# Side-chain replacements in a nanobody against a Dietzia RelE/ParE toxin

The target was a type II toxin-antitoxin system RelE/ParE family toxin from Dietzia.

Target sequence: MATFRLSESARDDIASILWWSFEQFGDQARKRYEALIVAAIRDAASASDVPGLVERPELGDGVVSWHLSNSRGRSSGGRVGRPRHFLVCRFDGGVLVVGRVLHDAMDVGQHVDPAHDWD

Starting nanobody (numbered sequentially, not by an antibody scheme): DVQLVESGGGLVQPGGSLRLSCAASGRTSSIFATGWFRQAPGKAREFVVAIVGVFILRDAVSLEGRFTISRDNAKNTVYLQINSLRPEDTAVYYCASIVRTSSFRAYDEDNYNYWGQGTLVTVSS

Predicted structure:
Amino acid sequence: MATFRLSESARDDIASILWWSFEQFGDQARKRYEALIVAAIRDAASASDVPGLVERPELGDGVVSWHLSNSRGRSSGGRVGRPRHFLVCRFDGGVLVVGRVLHDAMDVGQHVDPAHDWD
Amino acid sequence: DVQLVESGGGLVQPGGSLRLSCAASGRTSSIFATGWFRQAPGKAREFVVAIVGVFILRDAVSLEGRFTISRDNAKNTVYLQINSLRPEDTAVYYCASIVRTSSFRAYDEDNYNYWGQGTLVTVSS
């Protein structure tokens, strides 16, 4: 019964990630990564005490991250070898809000805009 | 090499509902995203909603929860369910697909490579 919402920035991030997977590796790879993102959102929305939610106070009060690798075993698609993305989230009234989906090699401070990324 | 055909438009009363269909043929496995746009008389074409895989994109302000996109992969068909129709929903509705783009924004019509001919929805009392 966990509920979630995607910000516009998170939806754009997801679409870009899936486009890149589709363009580079075809529709089956896109489907596998899509299923992993779905599993990650569900896992993050349900997590209260599980290892995997990492506090990110440098990104804002109550901000947490969830690396997609933590959800590989719960994806409904085929296996994704080495996922390189993480969710940037916070909870608002018990609802998980996914603000961004970023590559783990990025400089996160330059890619999260607290004024726009939670809408 | 992708063809899109909309259907399901017509005349309805305010408060009514319609289900529009966008049937795809040709190289349908090359389609990354499908979107709906609409153009009211005398206005610019505007984004309604799009689907990318299982992720549904929409403009929450303009939709007010009345427009729902869905897909039937077996039929290569995307649907737009329009509920609680209002006179301002009168427009030609177009479906469009993204096969390739240099930068992805689902609401930007310039990213859509293939377009249907449109289906007219008229809402009048």

Every structure and every effect on binding described here was computed rather than measured.

## Variant 1: G53→A and I56→L

In the binder's CDR2, G53 grazed target R30 and E34, and I56 grazed target R11. My guess from the predictions was that G53→A with I56→L greatly weakened binding relative to the starting design, which remained the baseline. No reliable pose emerged. Glycine takes little room and allows unusual backbone angles, so even alanine may have strained the loop, though the leucine could also have contributed.

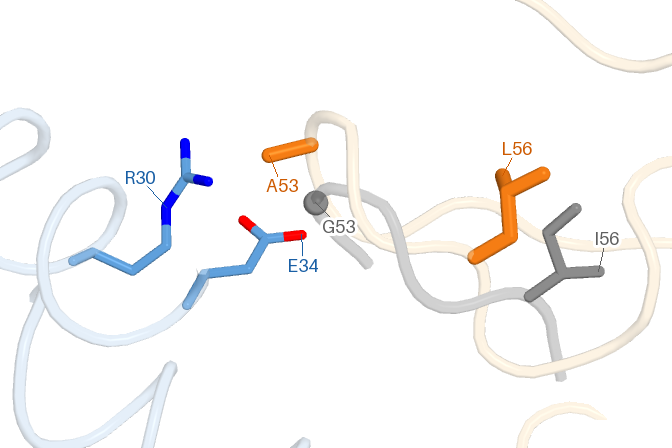
Binder G53→A and I56→L near target R30 and E34, with old side chains gray, new ones orange and target residues blue. Throughout, dashed lines are the polar contacts of just the one model drawn; the discussion ignores those that don't recur across predictions.

## Variant 2: G53→L and R100→S

Binder G53 lay beside target R30 and E34, while R100 in CDR3 brushed target W19. According to the structural model, G53→L with R100→S sharply decreased binding. The nanobody could not be placed with confidence, perhaps because leucine crowded the target helix.

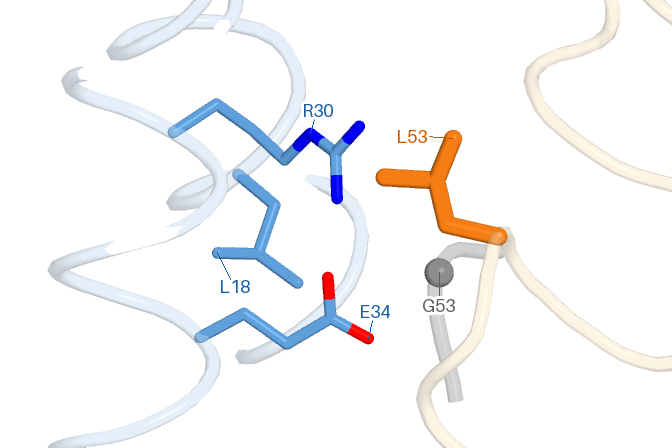
Binder G53→L with target L18, R30 and E34.

## Variant 3: F55→Y and F104→Y

Binder F55 nestled among target L6, I14, L18, E34, I37 and V38, and binder F104 rested on target A15. The prediction for tyrosine at both positions: much weaker binding. The pose was uncertain, but burying a hydroxyl in the largely hydrophobic pocket around position 55 was a plausible cost.

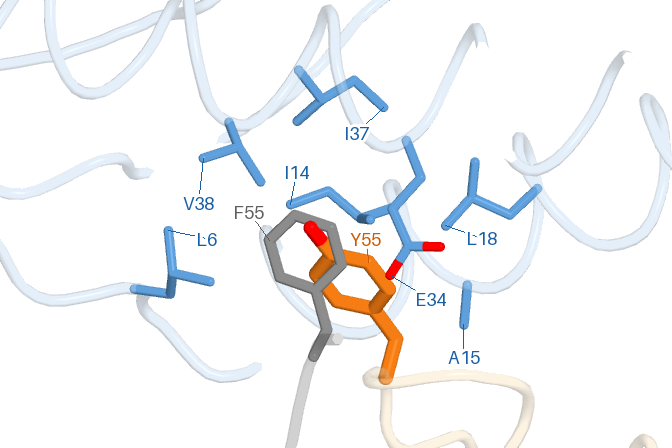
Binder F55→Y among target L6, I14, L18, E34, I37 and V38.

## Variant 4: V54→I and R100→V

Binder V54 lay against target E34 and made a backbone hydrogen bond to it, while binder R100 skimmed target W19. The computed effect of V54→I with R100→V on binding was detrimental. The isoleucine kept both interactions and also reached target V38, and the new valine still skimmed W19, so the contacts did not explain the loss.

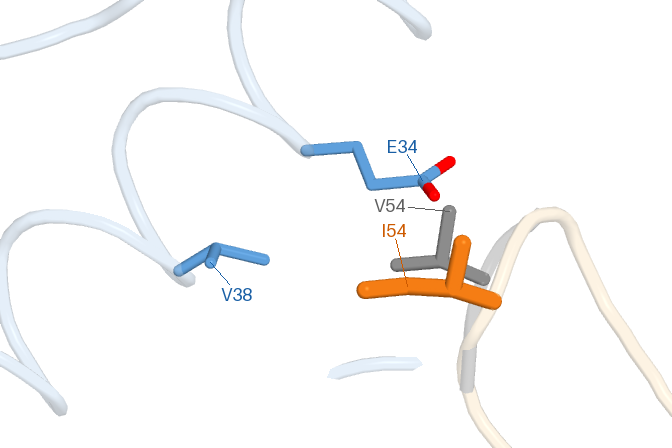
Binder V54→I beside target E34 and V38.

## Variant 5: I98→V and R100→K

In CDR3, I98 had no consistent contact with the target, and R100 touched target W19 only lightly. My reading of the model was that I98→V with R100→K greatly strengthened binding, and this became the baseline.

Neither new side chain added a contact, but binder I56 gained a backbone hydrogen bond to target R11. The pair may have acted indirectly, by changing how the loops settled against the target. Neither replacement could be credited alone.

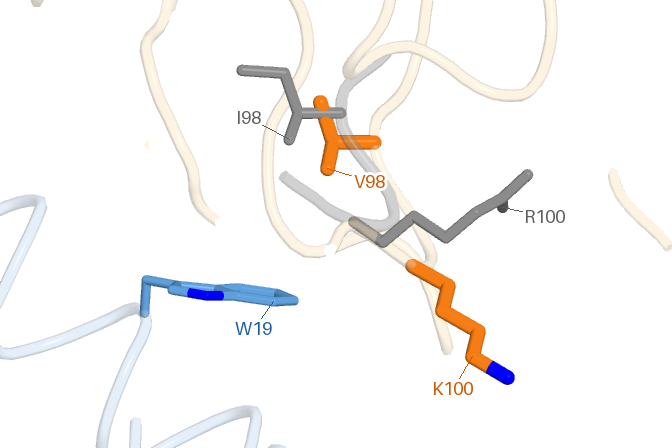
Binder I98→V and R100→K with target W19.

## Variant 6: F55→P and L57→Y

Binder F55 filled the pocket of target L6, I14, L18, E34 and V38, and binder L57 leaned on target R11 and A15. In the structural model, F55→P with L57→Y decreased binding severely. No dependable pose was found. Proline removed the aromatic ring and restricted the backbone, either of which could have unseated CDR2.

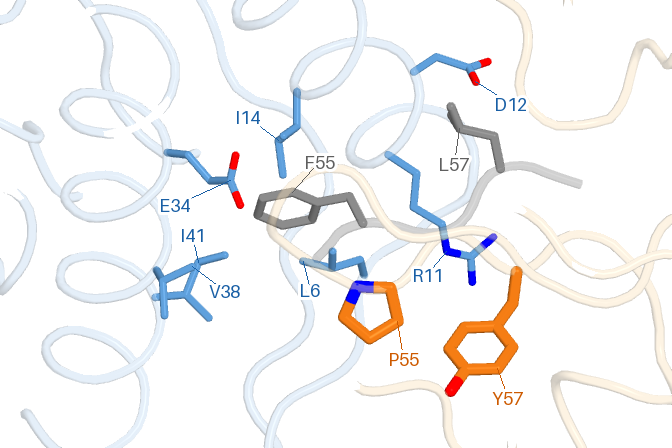
Binder F55→P and L57→Y with target residues including L6, R11, I14 and V38.

## Variant 7: F32→V and G53→Y

F32 in CDR1 sat against target L18, W19 and F22, and binder G53 just reached target R30 and E34. Predicted result for F32→V with G53→Y: far weaker binding. With the placement unresolved, I could only suspect that valine covered too little of the aromatic patch while tyrosine needed too much room.

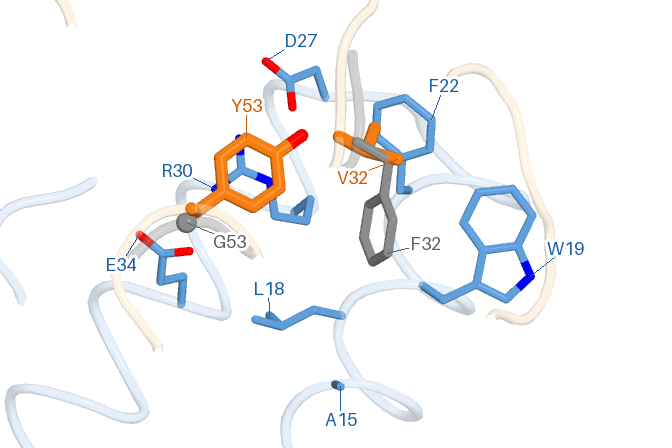
Binder F32→V and G53→Y, laid onto the baseline pose, near target L18, W19, F22, R30 and E34.

## Variant 8: F32→L and V54→Y

Binder F32 covered target L18, W19 and F22, and binder V54 contacted target E34. The modelled effect of F32→L with V54→Y was strongly detrimental. No convincing complex formed. Leucine stayed hydrophobic but may have matched the target's rings poorly, and tyrosine may have been too bulky beside E34.

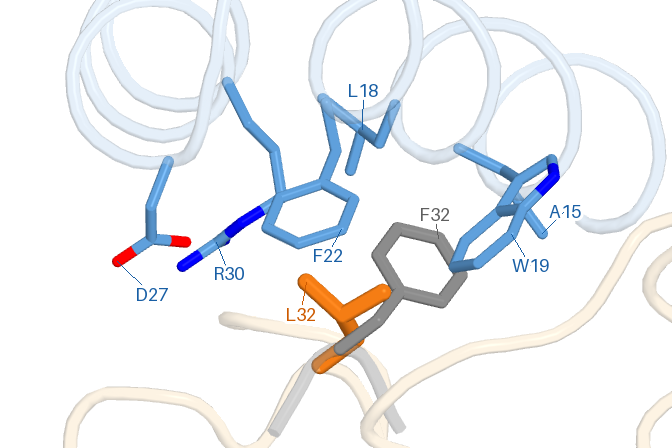
Binder F32→L facing target L18, W19 and F22.

## Variant 9: F32→M and T101→L

Binder F32 and T101 both pressed on target W19, with F32 also meeting target L18 and F22. Going by the predictions, F32→M with T101→L weakened binding greatly. The binding geometry was uncertain. A flexible methionine and a larger leucine may together have spoiled the fit around the tryptophan.

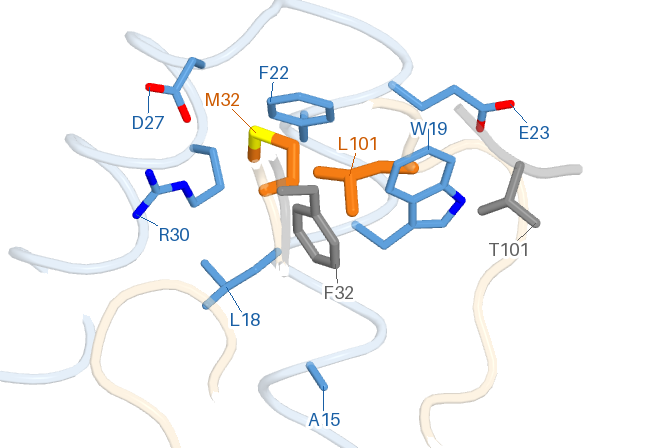
Binder F32→M and T101→L, laid onto the baseline pose, around target L18, W19 and F22.

## Variant 10: T101→I and F104→Y

Binder T101 touched target W19, and binder F104 spanned target A15 and W19. According to the model, T101→I with F104→Y cut binding sharply. There was no trustworthy pose to inspect. Both side chains grew, which hinted at limited space around W19.

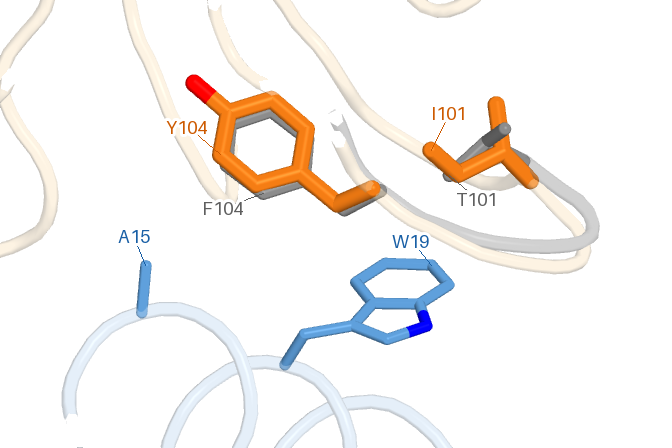
Binder T101→I and F104→Y beside target A15 and W19.

## Variant 11: S30→M and R58→Y

Binder S30 grazed target F22, and binder R58 sat near target R11, another positive charge. The prediction for S30→M with R58→Y: weaker binding.

The methionine still only grazed F22. The tyrosine settled against R11, and binder I56 gained packing with target R11 and I14. However, I56 lost its backbone hydrogen bond, and binder V52 and F55 lost their packing against target L18. Those losses may have outweighed any relief of charge repulsion.

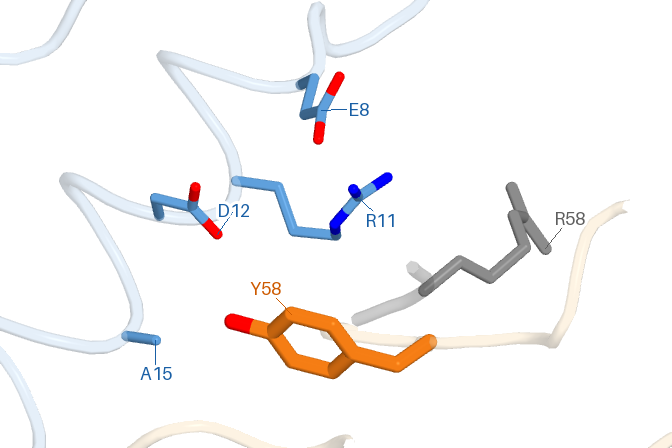
Binder R58→Y with target E8, R11, D12 and A15.

## Variant 12: V52→I and T101→P

Binder V52 rested on target L18, and binder T101 on target W19. The computed effect of V52→I with T101→P was very unfavorable. The isoleucine met target A15 instead of L18, while the proline contacted target W19 and F22 and made a backbone hydrogen bond to W19. Losing the L18 contact or stiffening CDR3 may have cost more than the added contacts returned.

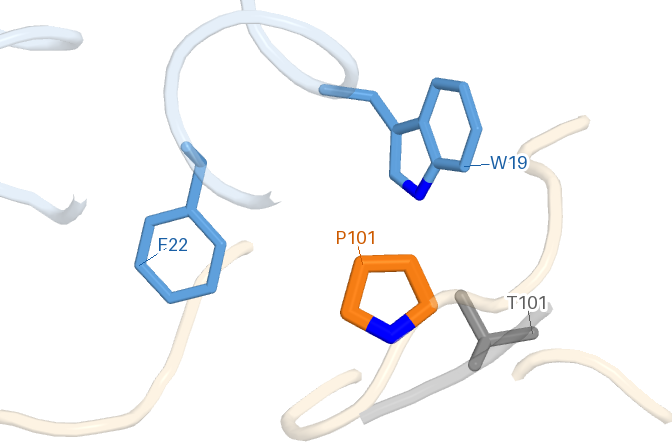
Binder T101→P against target W19 and F22.

## Variant 13: I56→V and N111→I

Binder I56 made a backbone hydrogen bond to target R11, and N111 in CDR3 had no lasting target contact. My take from the predictions was that I56→V with N111→I strengthened binding, and both were carried into the baseline. The valine kept the hydrogen bond, as a backbone interaction would allow, and binder I111 made no steady contact either. The contacts revealed neither the cause of the gain nor which replacement supplied it.

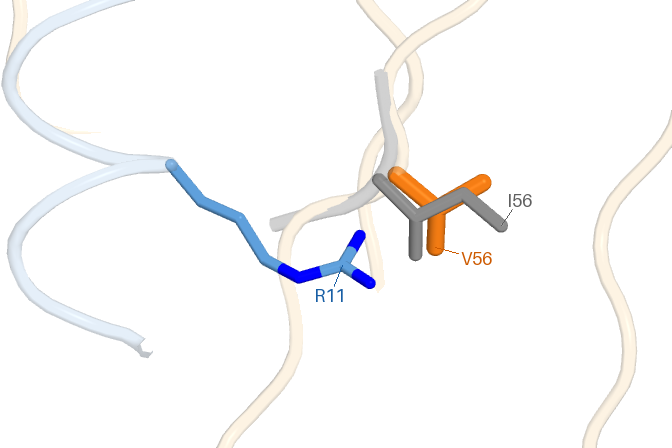
Binder I56→V next to target R11.

## Variant 14: V52→I and F55→Y

Binder V52 and F55 shared target L18, with F55 also contacting target L6, I14, E34 and V38. The structural model indicated that V52→I with F55→Y decreased binding greatly. It gave no reliable pose. Each replacement had appeared in an earlier large loss, consistent with a snug hydrophobic site, though neither was tested alone.

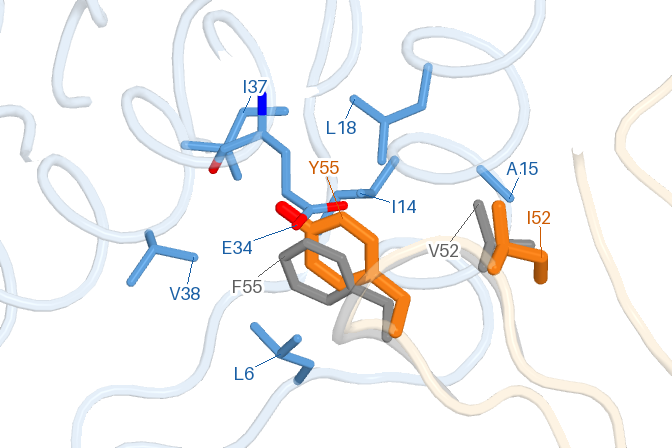
Binder V52→I and F55→Y, laid onto the baseline pose, among target L6, I14, L18, E34 and V38.

## Variant 15: G53→R and V54→D

Binder G53 brushed target R30 and E34, and binder V54 held E34 through packing and a backbone hydrogen bond. Computed result for G53→R with V54→D: much weaker binding. The pose was unresolved. Aspartate may have repelled target E34, and arginine would have brought bulk and like charge near target R30.

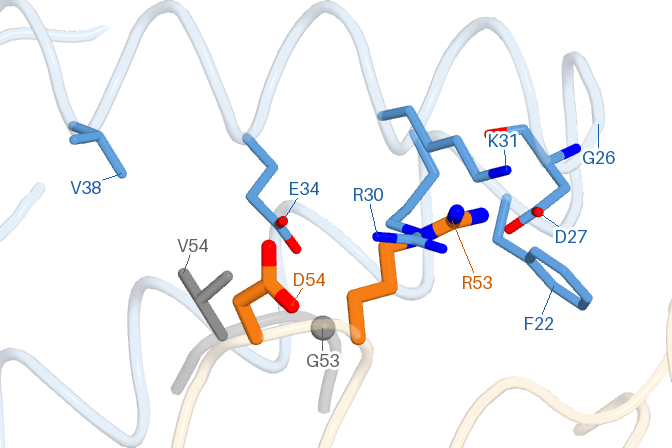
Binder G53→R and V54→D, laid onto the baseline pose, near target R30, K31 and E34.

## Variant 16: G53→Y and S102→P

Binder G53 made only glancing contact with target R30 and E34, as binder S102 did with target W19. The predicted effect of G53→Y with S102→P was strongly detrimental. The model could not settle on a placement. Losing the glycine was again a likely cause, although proline could also have distorted CDR3.

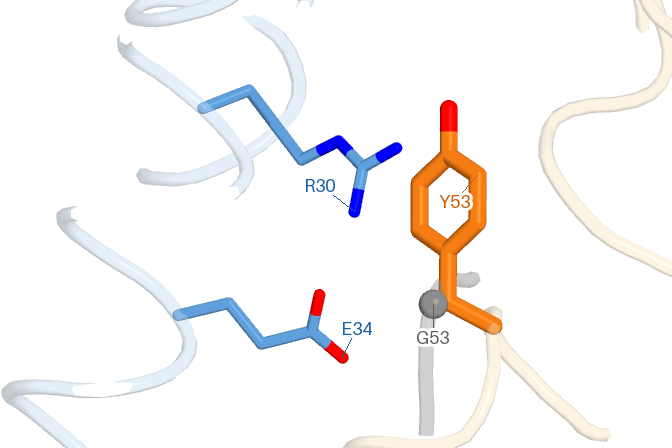
Binder G53→Y beside target R30 and E34.

## The final design: I56→V, I98→V, R100→K and N111→I

Variant 13 was the best overall, with a confidently modelled interface and far better predicted binding than the start.

Final sequence: DVQLVESGGGLVQPGGSLRLSCAASGRTSSIFATGWFRQAPGKAREFVVAIVGVFVLRDAVSLEGRFTISRDNAKNTVYLQINSLRPEDTAVYYCASVVKTSSFRAYDEDIYNYWGQGTLVTVSS

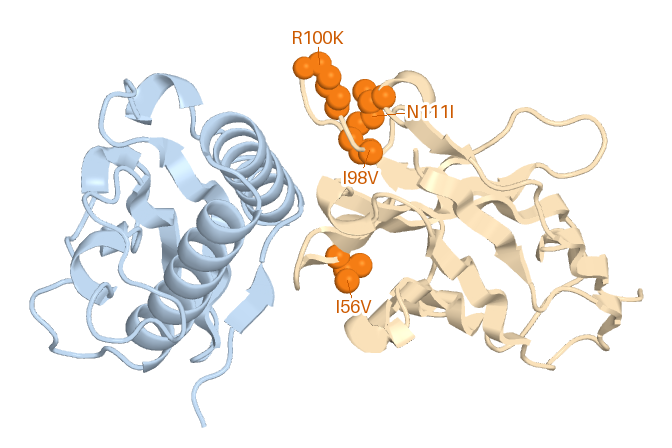
The final complex, with the target pale blue, the binder pale orange and side chains that differ from the start as orange spheres.

## What this target wanted from a binder

The predictions favored hydrophobic coverage of two neighboring patches. Binder F55 occupied the pocket of target L6, I14, L18, E34 and V38, with binder V52 also on L18. Binder F32 covered target L18, W19 and F22, supported by a compact T101 on W19 and by F104 across target A15 and W19.

Around this core, binder V54, V56 and framework A60 made backbone hydrogen bonds to target E34, R11 and E8, respectively, and binder L57 lay against target R11 and A15.

For the binder, the predictions favored keeping phenylalanine at 32, 55 and 104, glycine at 53, valine at 52 and 54, and threonine at 101. They argued against extra bulk at 52–54 or 101, charge at 53–54, and tyrosine at 55 or 104. Since replacements always came in pairs, these preferences were inferences. Added contacts alone did not ensure better predicted binding, and both gains came from changing side chains with little or no target contact while leaving the core intact.